The target is the DnrO protein from Alcaligenaceae, or possibly one domain of it. The site is largely helical, combining the hydrophobic stretch at the start of the chain with a later surface of mixed nonpolar and charged residues.

Target sequence: MISTKKLILTMALAFSLGNLAAPAFAAETASHEQHATTINALELNAGQKWTTDAPLQKGMNTIYAAVSKALPAAHEGKLTPTEYDAFSKEIDTQFTYIVENCKLEPQADAQLHILLGQMVGGLETVKGKEPSQDRALGVVKIAEAANAYGEHFDHPGWKKIELPH

The starting design is an 89-residue minibinder: SKEIEEAKKEFLEATPQERSIIFKLILPIYDDMGKEFAKLVEKGKVLPENFSPEARKKYKEALKKVLEENKDKMSEDLKKDFEETIKEL

This is the structural model for those sequences.
């Protein structure tokens, strides 16, 4: 049961999760506090990855493909604002699809929503909503979250995304 | 930090249906308020009572929309929590 105060705190939790991506300069004043107050949000199922279902696998496969395609050009500074917008629309579509169609066990569902919150943070950077950050950094944040997904969820065929330096 | 830990615990104890509804609330709020909220997080002021009147109005509008669109999927306790939050904002 979620109380009125805790609905408000749940919003604060989601915003805090969205700011857990590791941009070095976004946290220059609060970096130690972010690490200290950052929940270790993703857990394994007694040392094992969480079970996934077909809708989750489909949505995440599409996100993987979109990130893998966009990441090299984003790193090279070659994505246009229109291409960033198209990328963000695709990711938004997959968030909606996953949330509306996946039917995981309750504990796995909770972990998935924590992961999706991390991806929302990266997506805000892609959308240009954080003007102190390059939109390309948002693609990196989503790739990092996709790698965390592969580390925590049993998704057949999932491969780690190589992150640029 | 204690408030964030309590919110995490309640989020993890919620049903999948309740989490889906909460996520539908969070997405538009994040889009509309993310920059202001990031500043408040940096200052340790993470509660909506620290938001501008306009930001609280947007949160209230989001709560009303989610409630209206999803009330058939919500428990009586969750509907009451939404209604009370709307009244307090």

All structures and binding effects described here are inferred by computation, and none has been observed experimentally. Each mutant is made from the incumbent, the best design so far, and compared with it. Changes are always in the binder.

What happens with E42D and F51L together? Binder E42, in helix 3, and F51, in a loop, have no stable contact with the target.

Result: The mutant is inferior by the score and cannot be placed reliably on the target. The contacts do not explain this, and neither change can be singled out.

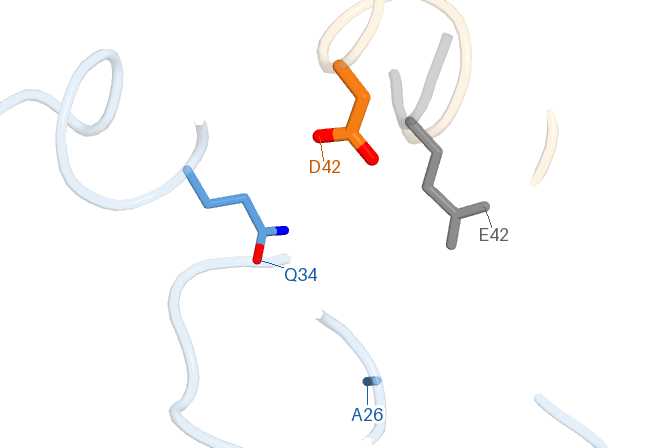
E42D overlaid on the earlier design's pose near target A26 and Q34, with the old side chain gray, the new one orange and target residues blue. Only one of the repeated predictions is pictured each time, with dashes for its possible hydrogen bonds; the description keeps to bonds found in a majority of the models.

How does E10Q fare? Binder E10, in helix 1, rests against target K6 and forms a salt bridge with it.

Result: The change is expected to reduce affinity, and the binding position becomes uncertain. Glutamine is similar in size but neutral, so the lost attraction to K6 is the likely cause.

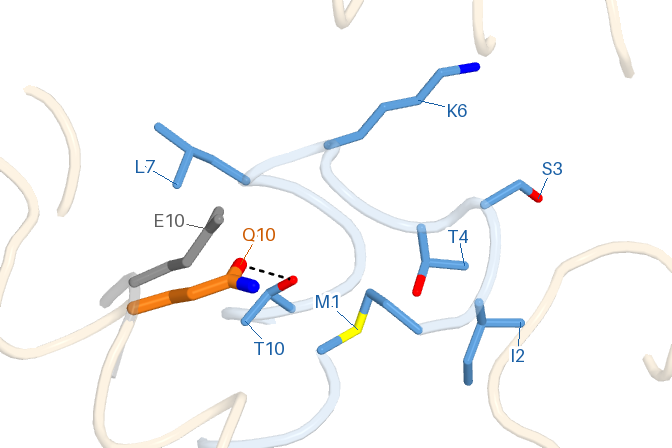
E10Q with target residues including K6, L7 and T10.

What does the charge reversal K35E do? Binder K35, in helix 3, leans on target P131.

Result: The mutant is superior by the score and becomes the incumbent. E35 has no lasting target contact, but binder K8 gains a backbone hydrogen bond to target T10, and binder E10 reaches target I2 and S3. The benefit may come indirectly, through the seating of helix 1.

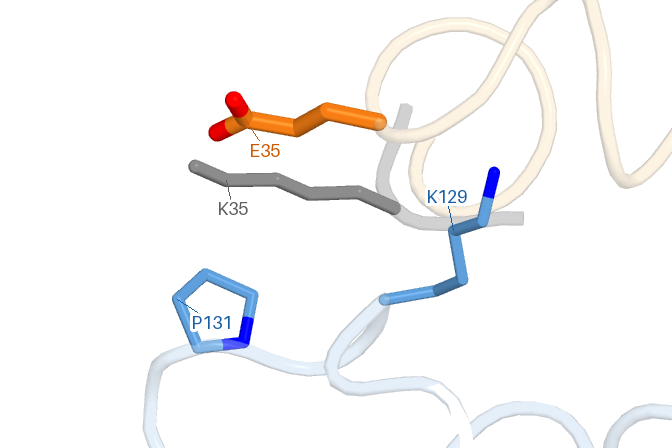
K35E near target K129 and P131.

What about L12F? Binder L12, in helix 1, only grazes target A110.

Result: The change is predicted to strengthen binding and is carried forward. F12 lies against target A110 and I114. Elsewhere, binder K24 gains contact with target V99, while binder F11 loses target L7. The larger ring probably covers nonpolar surface that leucine hardly reaches.

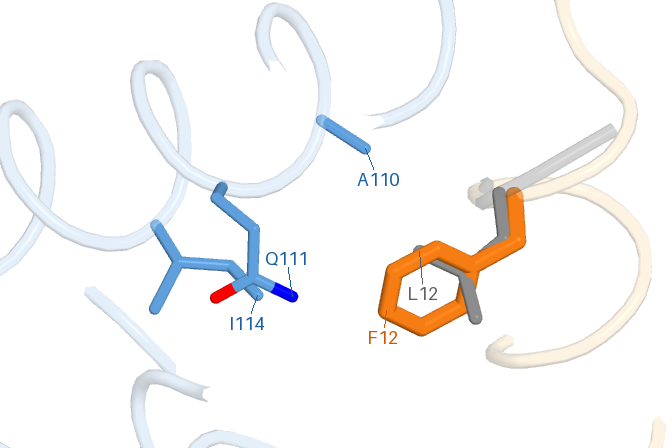
L12F beside target A110, Q111 and I114.

What follows from L27A? Binder L27, in helix 2, sits against target V120.

Result: Predicted binding weakens sharply, and no dependable arrangement of the complex emerges. Alanine probably leaves a gap where leucine fills out the hydrophobic face of the helix.

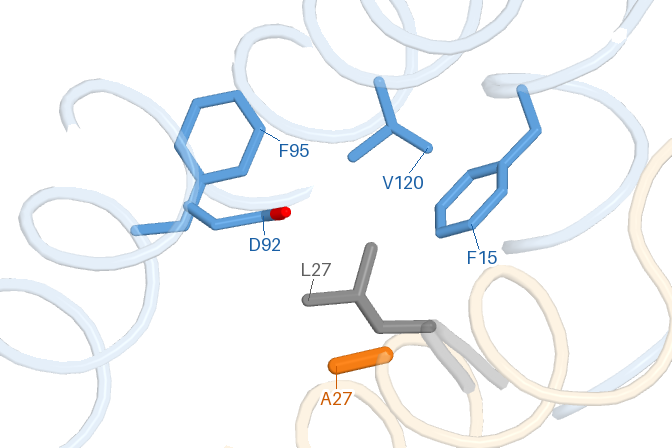
L27A overlaid on the earlier design's pose, with target F15, D92, F95 and V120.

How do R19T and F23Y, both in helix 2, fare together? Binder R19 forms a salt bridge with target D109, hydrogen-bonds to the P106 backbone and touches A110 and H113. Binder F23 nestles among target M11, F15, F95, V99, H113, L116 and V120.

Result: The pair is far inferior by the score, with no trustworthy placement. Threonine lacks arginine's reach and charge, and tyrosine brings a hydroxyl into a mostly nonpolar pocket. Either or both could be responsible.

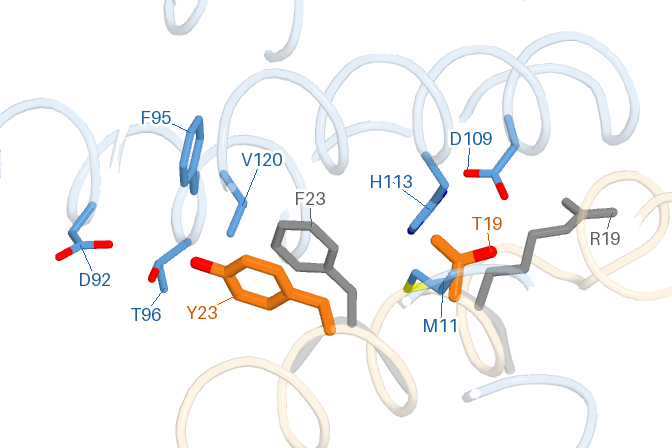
R19T and F23Y overlaid on the earlier design's pose, with target residues including F95, D109, H113 and V120.

What does F12Q do? Binder F12 covers target A110 and I114.

Result: A large reduction in affinity is expected. Q12 keeps A110 but loses I114, and binder K8 loses target I39. Of the three residues tried here, only phenylalanine engages I114, which suggests that a large nonpolar surface is what counts.

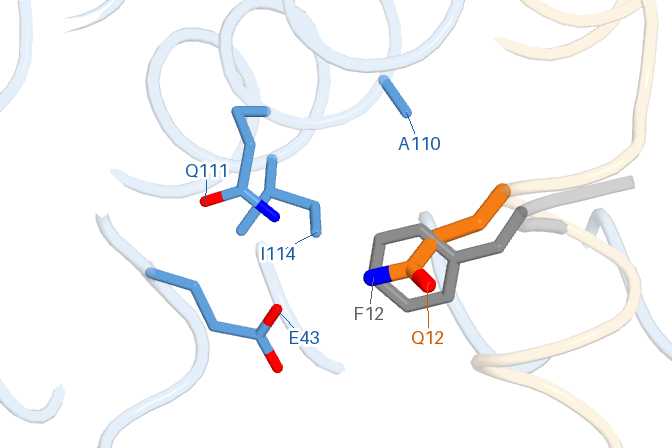
F12Q with target E43, A110, Q111 and I114.

What is the effect of L78T? Binder L78, in helix 5, contacts target I2.

Result: The change is predicted to weaken binding greatly. T78 touches target M1 instead, and binder T85 gains packing and a hydrogen bond with target T4. However, binder A7 loses target K6, and binder A7 and K8 both lose backbone hydrogen bonds to target T10. The smaller, more polar residue may let the start of the target chain slip against helix 1.

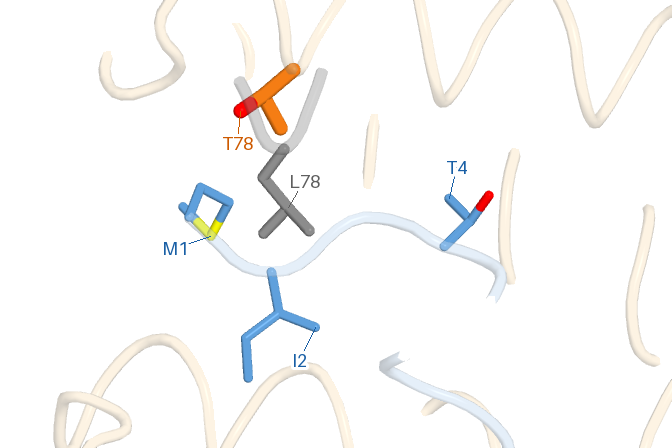
L78T near target M1, I2 and T4.

What happens when D31E is combined with E88L? Binder D31, in helix 2, touches and forms a salt bridge with target K127, makes a backbone hydrogen bond to K129 and lies near the like-charged E124. Binder E88, in helix 5, just brushes target K5.

Result: By the score this mutant is much inferior, and its position on the target is unresolved. One change lengthens a salt-bridging side chain and the other removes a charge near a lysine, but their effects cannot be separated here.

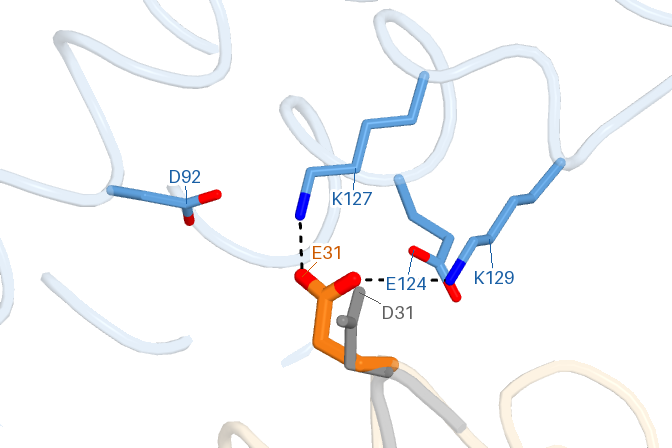
D31E with target D92, E124, K127 and K129.

What about E6Q with F23W? Binder E6, in helix 1, forms a salt bridge with target K6, and binder F23 fills the pocket lined by target F15, F95, V120 and their neighbors.

Result: Together they are expected to reduce affinity substantially. Q6 has no stable target contact. W23 stays in the pocket, trading M11 for G117, while binder I4, K8 and K24 lose target L13, I39 and V99, respectively. The bulkier ring may push the partners apart, though the lost salt bridge could matter as much.

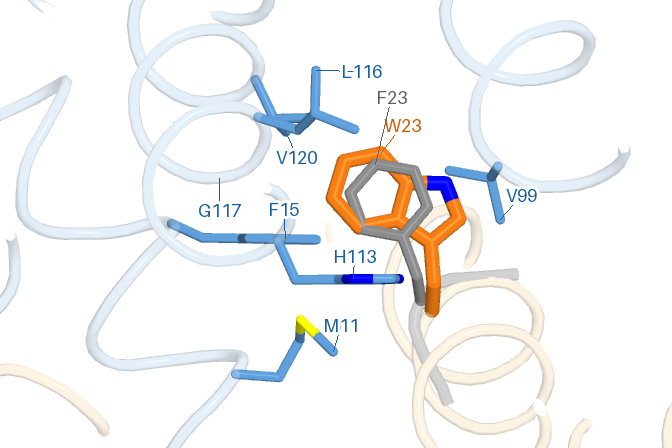
F23W among target residues including M11, F15, V99, G117 and V120.

How does R19L fare? Binder R19 links target D109 and the P106 backbone while lying along A110 and H113.

Result: Binding is predicted to weaken severely, and the binder has no clear placement. Leucine can make neither the salt bridge nor the hydrogen bond, so nonpolar packing alone seems insufficient here.

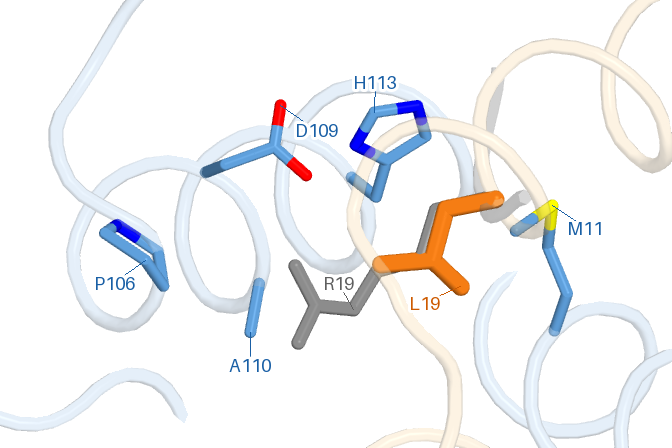
R19L overlaid on the earlier design's pose, with target M11, P106, D109, A110 and H113.

What does Y30G do? Binder Y30, in helix 2, rests on target F15, V120 and E124 and hydrogen-bonds to N19.

Result: The mutant is far inferior by the score and yields no reliable model of the complex. Glycine removes both ring and hydroxyl, and its flexibility may also destabilize the helix.

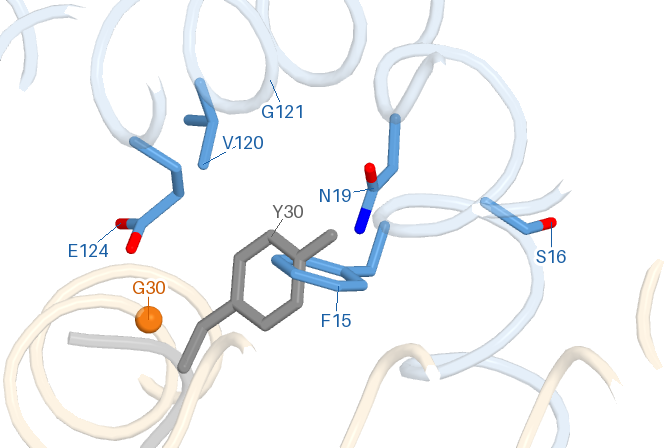
Y30G with target residues including F15, N19, V120 and E124.

What comes of E18F? Binder E18, in helix 2, touches target I2.

Result: Expected affinity falls steeply. The binding arrangement shifts and F18 meets target T10. Binder I4 loses target L13, binder E6 its salt bridge to target K6, and binder A7 its contact with that lysine. The ring may force a less favorable fit with the target's first helix.

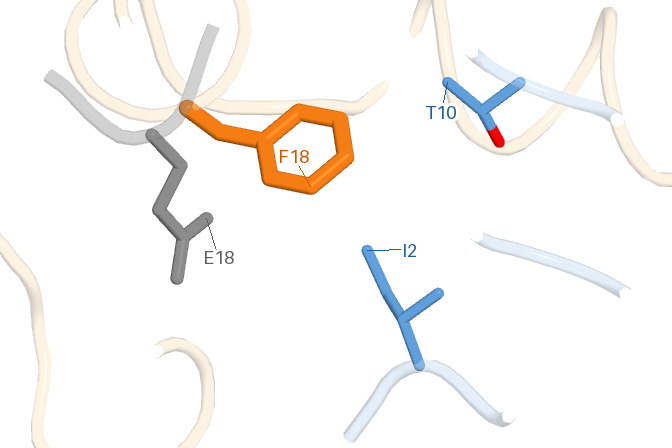
E18F near target I2 and T10.

What about R19F? Binder R19 makes its polar links to target D109 and P106, alongside A110 and H113.

Result: This change is predicted to weaken binding markedly, leaving the placement in doubt. Phenylalanine supplies bulk but neither polar link. With the leucine result, this suggests that the position depends on arginine's charged, hydrogen-bonding tip.

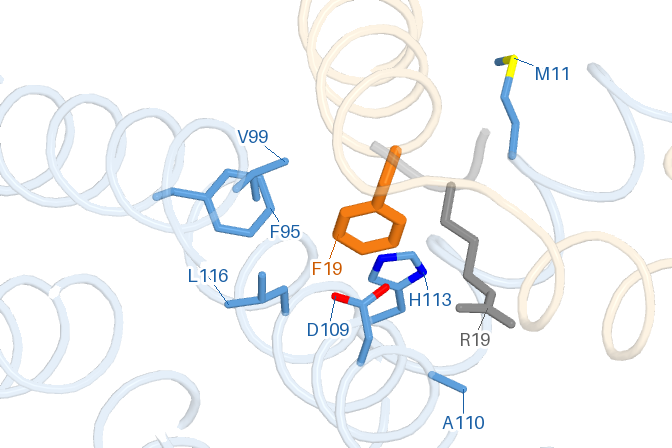
R19F with target residues including D109, A110 and H113.

How do S20K and K24L, both in helix 2, fare together? Binder S20 hydrogen-bonds to the backbone of target V99. Binder K24 touches target V99 and E100 and forms a salt bridge with the latter.

Result: The pair is expected to enhance affinity, giving a new incumbent. K20 and L24 both lie against V99 and E100, without the old polar links. Binder A7 gains target L13, binder F11 gains target A14, and binder E10 hydrogen-bonds to target T10. Binder I4 loses target L13, and binder E6 and A7 lose target K6. Better coverage of V99, with a positive charge still near E100, may explain the gain, but neither change is tested alone.

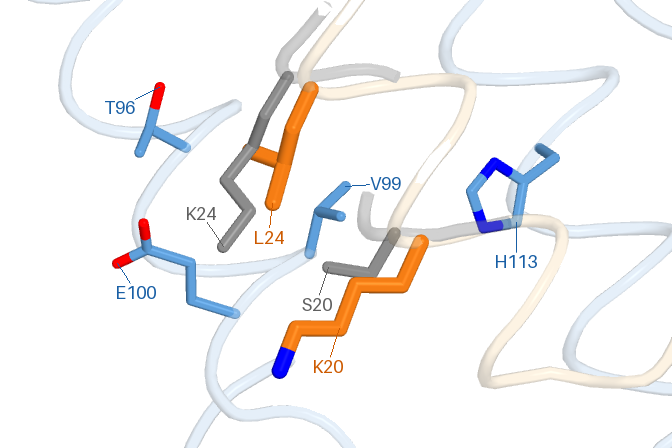
S20K and K24L with target T96, V99, E100 and H113.

What does D31E do by itself? In this incumbent, binder D31 rests on target K127 and forms a salt bridge with it, close to the like-charged D92.

Result: The mutant is inferior by the score, so aspartate stays. E31 keeps the salt bridge and remains near D92 but no longer packs against K127, and binder D81 loses target S3. The extra methylene may make the fit less snug.

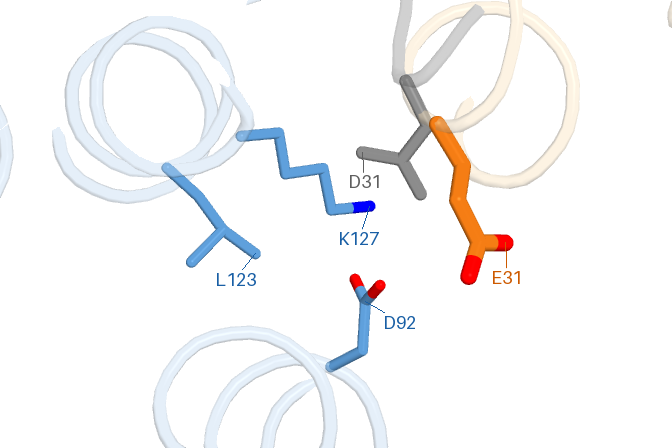
D31E with target D92, L123 and K127.

The best design overall carries L12F, S20K, K24L and K35E. It is far superior to the start by the score, and its interface is predicted with confidence.

Final sequence: SKEIEEAKKEFFEATPQERKIIFLLILPIYDDMGEEFAKLVEKGKVLPENFSPEARKKYKEALKKVLEENKDKMSEDLKKDFEETIKEL

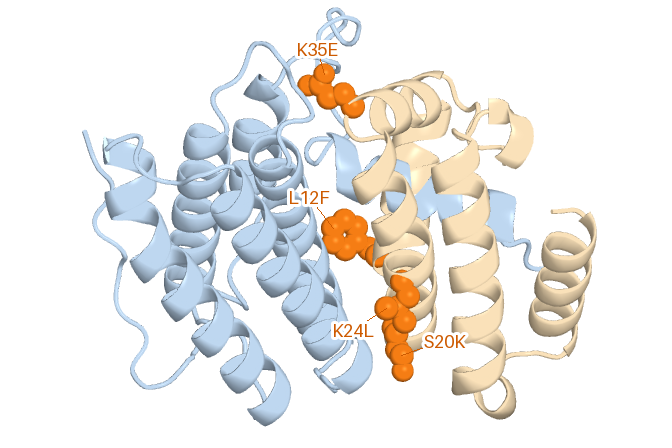
The whole final complex, with the target pale blue, the binder pale orange and side chains that differ from the start as orange spheres.

For this target, the predictions favor an interface centered on binder helix 2. Position 19 wants arginine, for target D109 and the P106 backbone. Nonpolar bulk suits positions 23, 27 and 30, where phenylalanine, leucine and tyrosine together cover target F15, F95, L116 and V120. Phenylalanine at 23 is the safer choice, although its replacements are tested only alongside other changes. Lysine at 20 and leucine at 24 are favored as a pair over target V99 and E100, and a short acid at 31 suits target K127.

Outside that helix, the predictions favor an acid at binder position 10 for target K6, a large aromatic at 12 for target A110 and I114, and leucine at 78 near the start of the target chain. Glutamate is preferred to lysine at 35, though it ends up beside the like-charged target E130 and the reason is unclear. The changes to avoid are hydrophobic replacements at 19, shrinking 27 or 30, glutamine at 10 or 12, threonine at 78, phenylalanine at 18 and a longer acid at 31.